Designing a minibinder against ribosomal protein uL13

The starting design is a 68-residue minibinder with three helices, set against the large ribosomal subunit protein uL13 from the DPANN group of archaea.

Target sequence: MIVNADGAILGRLASKIAKELLRGENVIVVNSEKIVISGNPEAIFKRFHEKKDRGYSSKGPFYPKYPDRILVRSIRGMLPYKKEKGKKALKKLKVYYGNPDNLKGEKISKTSEDLECKFVNLEQVCKKLGAKLG

Starting binder sequence: SEEDEFDEEEYDEEEYEEALRFLKYLEEIGLENMSESERDIIWDIAALFFAPYRFVMRKFFELFSKVE

In silico complex, binder last:
Amino acid sequence: MIVNADGAILGRLASKIAKELLRGENVIVVNSEKIVISGNPEAIFKRFHEKKDRGYSSKGPFYPKYPDRILVRSIRGMLPYKKEKGKKALKKLKVYYGNPDNLKGEKISKTSEDLECKFVNLEQVCKKLGAKLG
Amino acid sequence: SEEDEFDEEEYDEEEYEEALRFLKYLEEIGLENMSESERDIIWDIAALFFAPYRFVMRKFFELFSKVE
């Protein structure tokens, strides 16, 4: 299946994709940079900044700075990825920045059009974290 | 078994403790007593920051199944 992530809410989208992968579907996601994170943008930025400042940059695992990798990480957290079923499911996922192959994807989850709260584009968060997008 | 099953390099004890406190808070309030927008925000926080912690994520799934 081909998923258009434009305007999709990160958590709702990731949970739906995880369910499809566990059912055996191959999933291609396009426009991952257009995913939104619901909530106050300043609070979201502050939390990311605090985690980077705690020395993650020197020793520990780093938060991914790129939209496609962030979505993969969120989906991986919803799969039993250390078990064979989860490993097979994760291999069926491909996430793109933009839409390089001009694929027609469908929106499968609630989008920012239906949000009653503030939100921020995942691309804006990544740029604030120092990602060079393009 | 007693902690998440992600790589140890993704584990942060302070972040895990924050996630557990957040879970306790949600259990005390009840997701059914929150607006849809608040639940959207909560789900995004879990997906974005607590993804490495499978125990936490399993509990979030359980809480959300009660309201959906």
């Amino acid at each position: 299946m081909i998923v258009n992530a434009d305007g999709a809410i990160l958590g709702r989208l990731a949970s739906k994709i995880a369910k499809e992968l566990l059912r055996g579907e191959n999933v291609i996601v396009v426009n991952s940079e257009k995913i939104v994170i619901s909530g106050n943008p300043e609070a979201i930025f502050k939390r990311f900044h605090e985690k980077k400042d705690r020395g993650y940059s020197s020793k520990g695992p780093f938060y991914p700075k790129y939209p496609d990798r962030i979505l993969v990480r969120s989906i991986r957290g919803m799969l039993p990825y250390k078990k064979e079923k989860g490993k097979k499911a994760l291999k069926k996922l491909k996430v793109y920045y933009g839409n390089p192959d001009n694929l027609k994807g469908e929106k499968i989850s609630k989008t920012s059009e239906d949000l009653e709260c503030k939100f921020v584009n995942l691309e804006q968060v990544c740029k604030k974290l120092g990602a060079k997008l393009g | 078994s007693e902690e998440d099953e992600f790589d140890e390099e993704e584990y942060d004890e302070e972040e895990y403790e924050e996630a557990l406190r957040f879970l306790k808070y949600l259990e005390e309030i009840g997701l059914e007593n929150m607006s849809e927008s608040e639940r959207d925000i909560i789900w995004d926080i879990a997906a974005l920051f607590f993804a490495p912690y499978r125990f936490v994520m399993r509990k979030f799934f359980e809480l959300f199944s009660k309201v959906e």

The binder's second helix makes the bulk of the contact. Its Trp43, Ala47, Leu48 and Phe49 lie across a surface that includes the target's Leu10, Ile37, Phe48 and Met78. On the same helix, Asp44 hydrogen bonds to the target's Gly11 and Ser38, and Asp40 forms salt bridges with the target's Arg12 and Lys110. Glutamates on the first helix meet the target's Arg47 and Arg54, while the third helix rests on its Met78.

Nothing here has been measured in a laboratory: the structures are predicted, and every effect is judged by computation. Each variant is built from, and compared with, the best design so far, called the incumbent.

What happens with threonine in place of the binder's Glu10 and glutamate in place of its Asp44? The modelled interaction gets much weaker, and the starting design stays. Glu10, in a loop, lay against the target's Pro61, while Asp44 touched the target's Ile37 and hydrogen bonded to its Gly11 backbone and Ser38. The variant has no reliable placement on the target. Glutamate keeps the charge but adds a carbon, which could spoil closely spaced hydrogen bonds, though the two substitutions cannot be separated here.

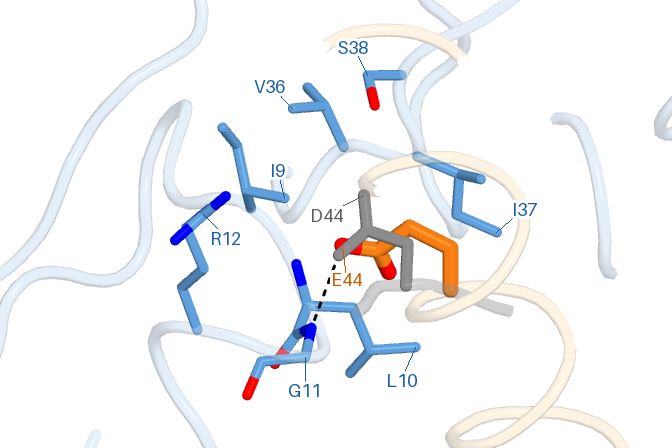
Glutamate in place of Asp44 near the target's Gly11, Ile37 and Ser38, with the old side chain gray, the new one orange and target residues blue. Dashes in these pictures mark polar contacts in a single prediction; the text follows the consensus of the predictions, so the two can differ.

How does leucine fare in place of the binder's Phe6? The modelled interaction is about the same, so the substitution is not kept. The loop phenylalanine leaned on the target's Arg76, whereas leucine finds no lasting partner. Elsewhere, the binder's Asp12 gains a salt bridge to the target's Arg54, and its Leu48 loses a backbone hydrogen bond to the target's Arg73. The ring's contact appears dispensable.

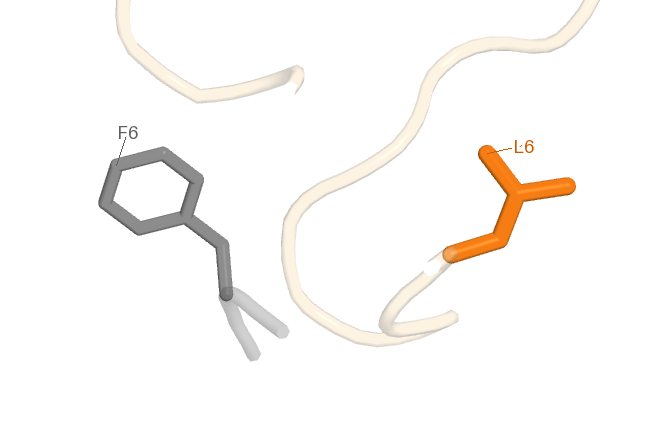
Leucine in place of Phe6, with the old binder laid onto the new pose and no target residue near enough to draw.

What does glutamate do in place of Phe55, on the binder's third helix? It leaves the modelled interaction essentially unchanged, and the incumbent stands. Neither side chain has a steady contact with the target, which probably explains why exchanging an aromatic ring for a charge matters so little.

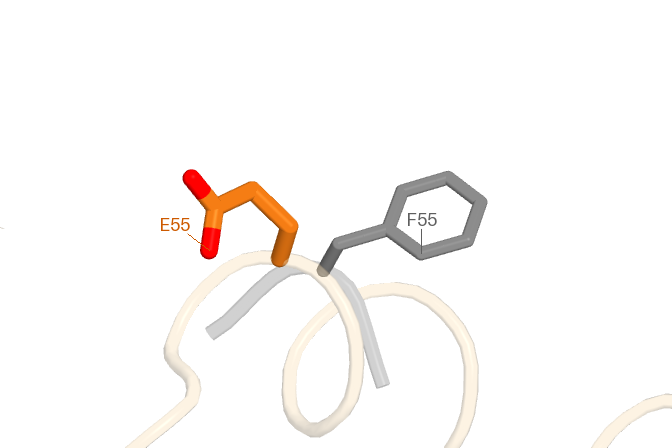
Glutamate in place of Phe55, with no target residue close enough to show.

What comes of aspartate in place of Ser65, also on the binder's third helix? The modelled interaction gets stronger, and this variant becomes the incumbent. Serine had no regular partner, but aspartate forms a salt bridge with the target's Lys19. That new charge pair is a plausible source of the gain, even though the binder's Glu15 stops packing against the target's Lys51.

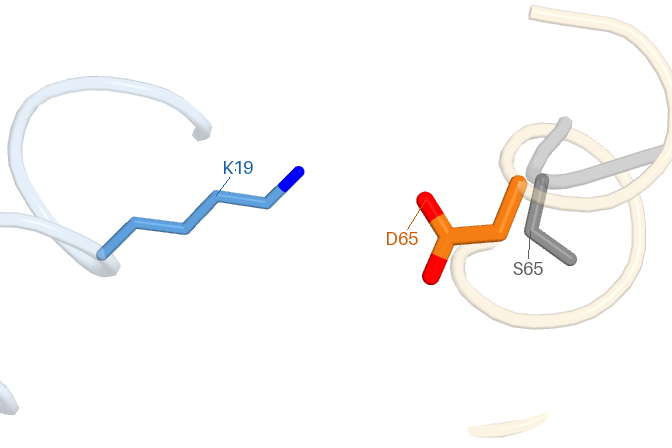
Aspartate in place of Ser65, beside the target's Lys19.

How does methionine do in place of Phe49, on the binder's second helix? There is no real change in the modelled interaction, and phenylalanine stays. Its ring lay against the target's Arg47, Phe48 and Tyr63, while the flexible methionine only grazes Arg47. The binder shifts, bringing its Ala51 onto the target's Gly77 and its Leu48 into a backbone hydrogen bond with the target's Lys51, but losing the Asp65 salt bridge. Gains and losses may roughly cancel.

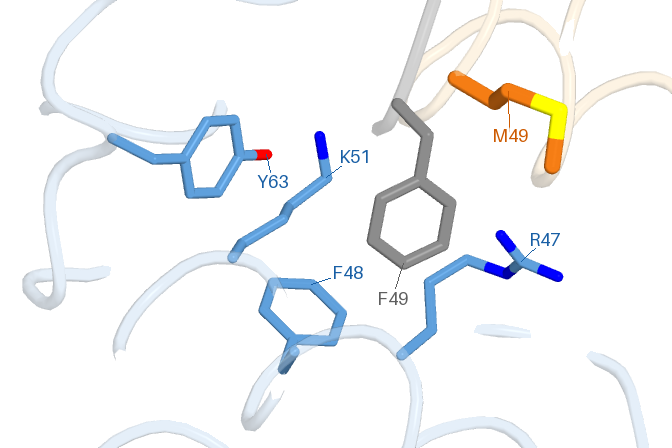
Methionine in place of Phe49, among the target's Arg47, Phe48, Lys51 and Tyr63.

What is the effect of glutamate in place of the binder's Asp12? The modelled interaction holds level, so the incumbent is retained. In the incumbent, this loop aspartate has no persistent contact. The longer glutamate reaches the target's Arg54, lying against it and forming a salt bridge. Meanwhile, the binder's own Arg54 comes close to the target's Lys82, a meeting of positive charges that may offset any benefit.

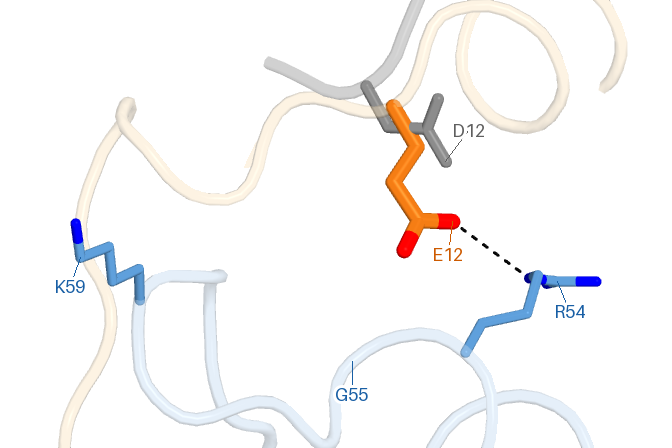
Glutamate in place of Asp12, near the target's Arg54, Gly55 and Lys59.

What follows from lysine in place of the binder's Phe6 together with arginine in place of its Glu18? The pair makes little difference to the modelled interaction and is set aside. Phe6 had a backbone hydrogen bond to the target's Arg76, which lysine does not maintain. Glu18, on the first helix, only brushed the target's Arg47. Arginine presses against that like charge but also forms a salt bridge with the target's Glu50, so attraction and repulsion may balance.

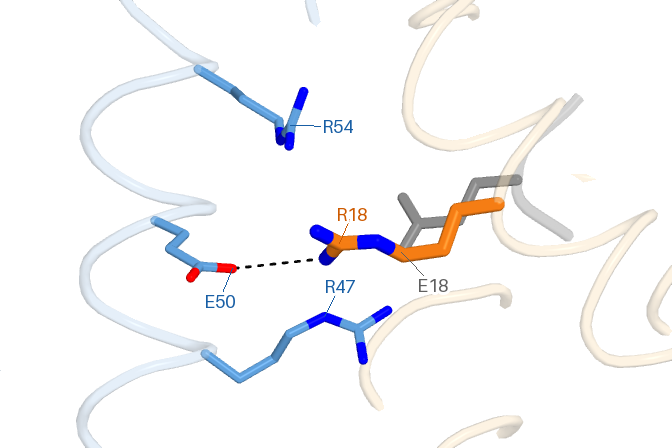
Arginine in place of Glu18, with the target's Arg47, Glu50 and Arg54.

How does the design respond to phenylalanine in place of the binder's Asp44? The modelled interaction becomes far weaker, and the incumbent remains. No dependable pose is found. A phenyl ring cannot take over aspartate's hydrogen bonds to the target's Gly11 and Ser38, and it is probably too bulky for the space beside the target's Ile37.

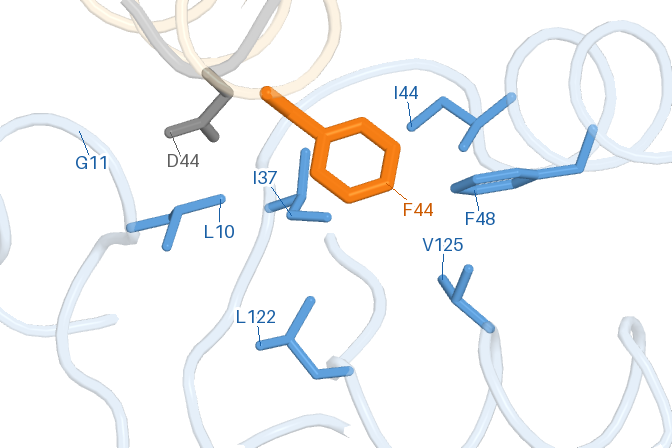
Phenylalanine in place of Asp44, near the target's Leu10, Gly11, Ile37 and Phe48.

What about tyrosine in place of the binder's Asp44? Here too the modelled interaction gets much weaker, and the variant is dropped. Its position on the target is uncertain. Tyrosine can hydrogen bond, but its hydroxyl sits at the far end of a large ring, presumably poorly placed for the target's Gly11 and Ser38.

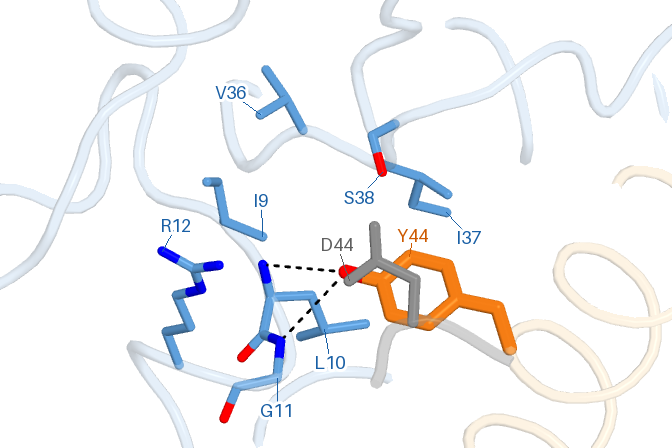
Tyrosine in place of Asp44, near the target's Gly11, Arg12, Ile37 and Ser38.

What does asparagine bring in place of Asp40, on the binder's second helix? The modelled interaction gets weaker, so aspartate stays. Aspartate formed salt bridges with the target's Arg12 and Lys110. Asparagine still touches the target's Leu115 and hydrogen bonds to Arg12, but both salt bridges go, as do backbone hydrogen bonds linking the binder's positions 40 and 41 to the target's Ser38. Since the two side chains are nearly the same shape, the negative charge is probably what matters.

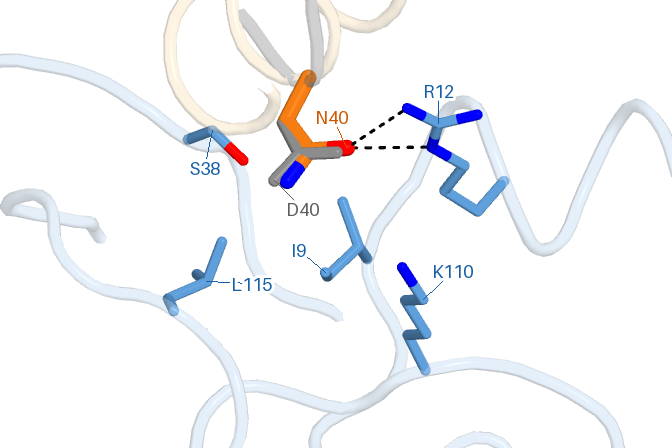
Asparagine in place of Asp40, with the target's Arg12, Ser38, Lys110 and Leu115.

How does tryptophan fare in place of the binder's Asp4? The modelled interaction is much as before, and the substitution is not adopted. The loop aspartate had a backbone hydrogen bond to the target's Arg69, and tryptophan settles on no target residue. This end of the binder seems to tolerate both the lost bond and the added bulk.

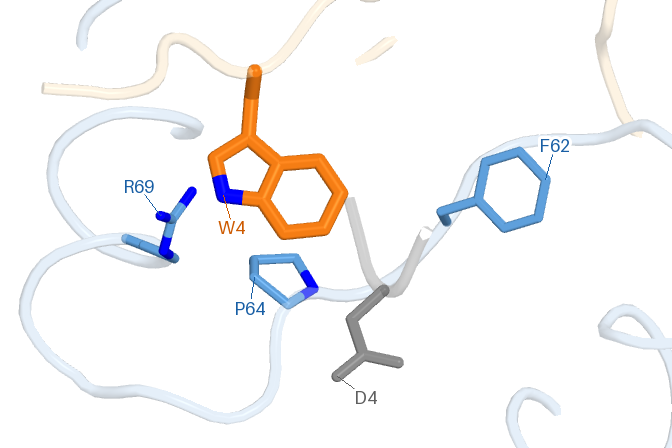
Tryptophan in place of Asp4, with the old binder laid onto the new pose, near the target's Phe62, Pro64 and Arg69.

What happens with methionine in place of Phe61, on the binder's third helix? This makes the modelled interaction stronger, and methionine joins Asp65 in the new incumbent. Phenylalanine touched the target's Ser15, Lys19 and Met78, while methionine keeps only Met78. Elsewhere, salt bridges form from the binder's Asp7 to the target's Arg76 and from its Glu18 to the target's Lys51. A slimmer, more flexible side chain may let the binder settle better, but the local contacts alone do not explain the gain.

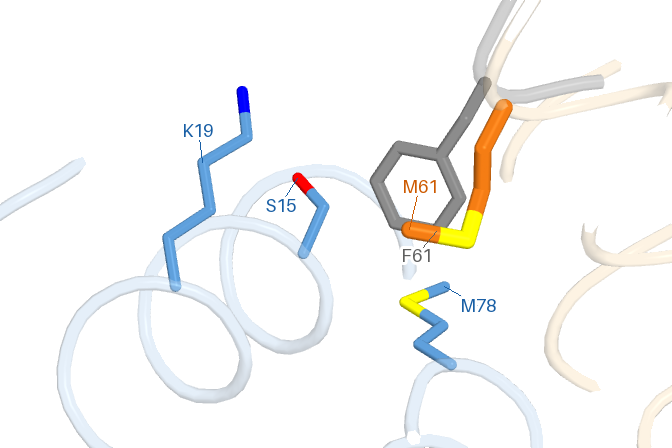
Methionine in place of Phe61, beside the target's Ser15, Lys19 and Met78.

What comes of aspartate in place of the binder's Glu5 along with valine in place of its Leu31? The modelled interaction gets stronger, and both loop substitutions are carried forward. Glu5 rested on the target's Lys82, whereas Asp5 has no steady partner, and neither residue at position 31 has one. Nearby contacts rearrange: the binder's Phe6 gains a backbone hydrogen bond to the target's Lys82, and its Asp7 trades the target's Arg76 for a hydrogen bond to Tyr81. The binder's Arg39 also moves away from the like-charged Arg12 of the target. The benefit looks indirect, and neither substitution can be credited alone.

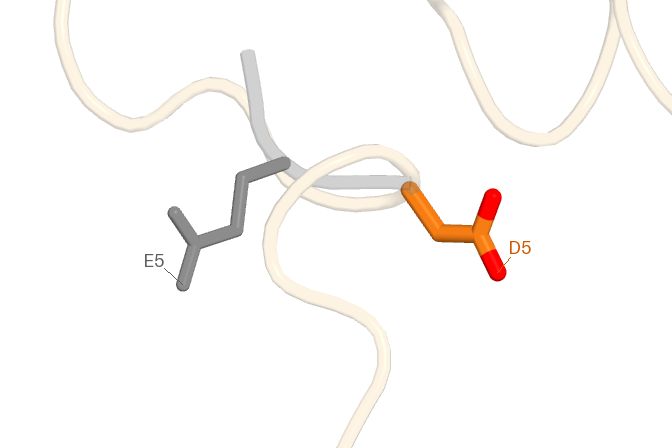
Aspartate in place of Glu5, with the old binder laid onto the new pose and no target residue within drawing range.

What does tyrosine do in place of Ile45, on the binder's second helix? The result is a weaker modelled interaction, and isoleucine is kept. Isoleucine had no consistent target contact, while tyrosine lies against the target's Arg47 and hydrogen bonds to it. However, the binder's Tyr53 leaves the target's Pro61, and the binder's Arg54 loses its hydrogen bond to the backbone of the target's Gly77. Making room for the ring may disturb more than the new contact repays.

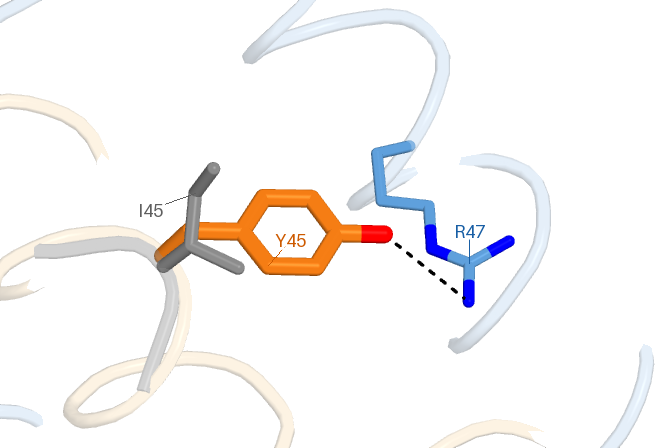
Tyrosine in place of Ile45, next to the target's Arg47.

How does methionine do in place of the binder's Asp44? The modelled interaction weakens sharply, leaving the incumbent in place. Again there is no trustworthy pose. Methionine is flexible but cannot reproduce aspartate's hydrogen bonds to the target's Gly11 and Ser38. Taken with the glutamate, phenylalanine and tyrosine variants, this suggests that the site needs a side chain that is both short and polar.

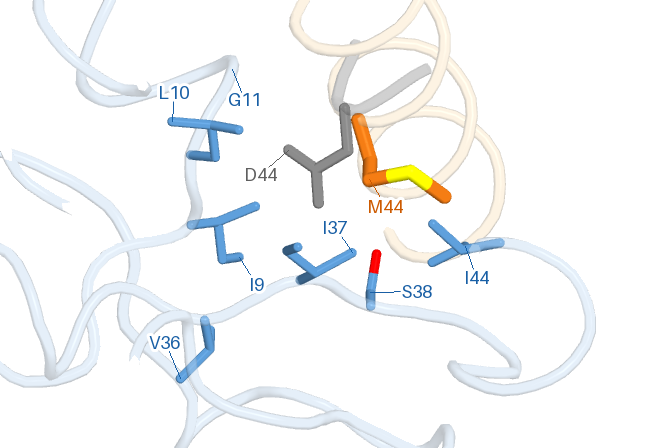
Methionine in place of Asp44, near the target's Leu10, Gly11, Ile37 and Ser38.

What follows from tyrosine in place of the binder's Trp43 together with leucine in place of its Val56? The modelled interaction gets weaker, and neither is kept. Tryptophan, on the second helix, covered the target's Gly11, Arg12, Ser15 and Met78. Tyrosine adds a hydrogen bond to Ser15 but no longer reaches Met78. Position 56, on the third helix, makes no steady target contact with either side chain. The smaller ring is a plausible cause, although an effect of leucine on the binder's fold cannot be excluded.

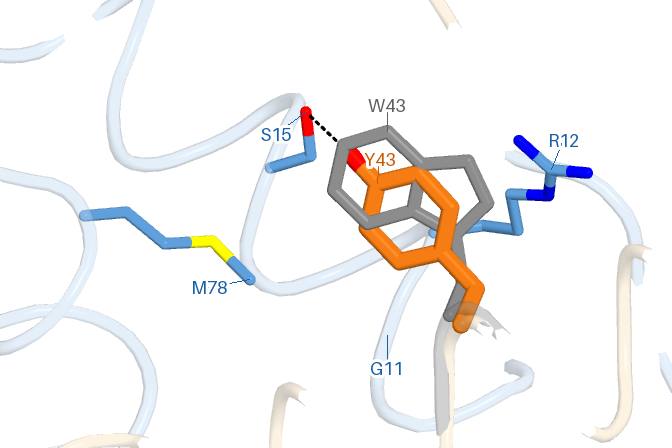
Tyrosine in place of Trp43, with the target's Gly11, Arg12, Ser15 and Met78.

The best design overall carries Asp5, Val31, Met61 and Asp65. Its modelled interaction is much stronger than that of the starting design, and its interface is predicted with confidence. The salt bridge from Asp65 to the target's Lys19 is not among its steady contacts, so that substitution's lasting role is uncertain.

Final binder sequence: SEEDDFDEEEYDEEEYEEALRFLKYLEEIGVENMSESERDIIWDIAALFFAPYRFVMRKFMELFDKVE

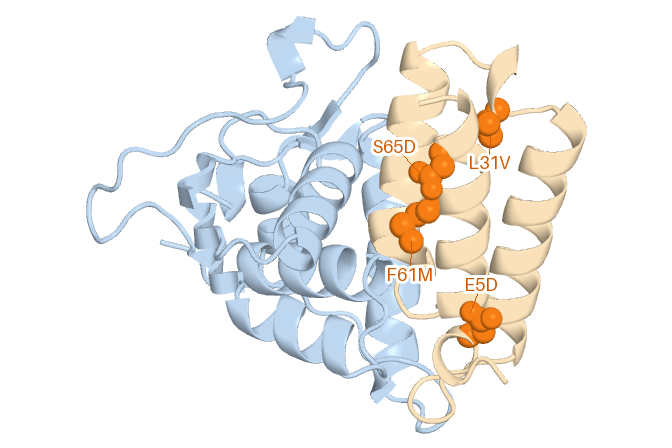
The whole final complex, with the target pale blue, the binder pale orange and the side chains that differ from the start as orange spheres.

Against this target, the predictions favor a second helix anchored by aspartates: Asp44 for hydrogen bonds to the target's Gly11 and Ser38, and Asp40 for charge pairing with its Arg12 and Lys110. They appear to favor the broad ring of the binder's Trp43, which reaches the target's Met78. The binder's Leu48 and Phe49 supply hydrophobic packing around the target's Phe48, with methionine tolerated at 49. On the third helix, methionine is preferred to phenylalanine at 61, and aspartate to serine at 65. Acidic side chains at binder positions 12, 15 and 18 complement the target's Arg47, Lys51 and Arg54, though an extra salt bridge there does not guarantee a gain, and positions 4, 6 and 55 accept the changes tried. The predictions argue against a longer or bulkier side chain at 44, a neutral one at 40 and tyrosine at 45.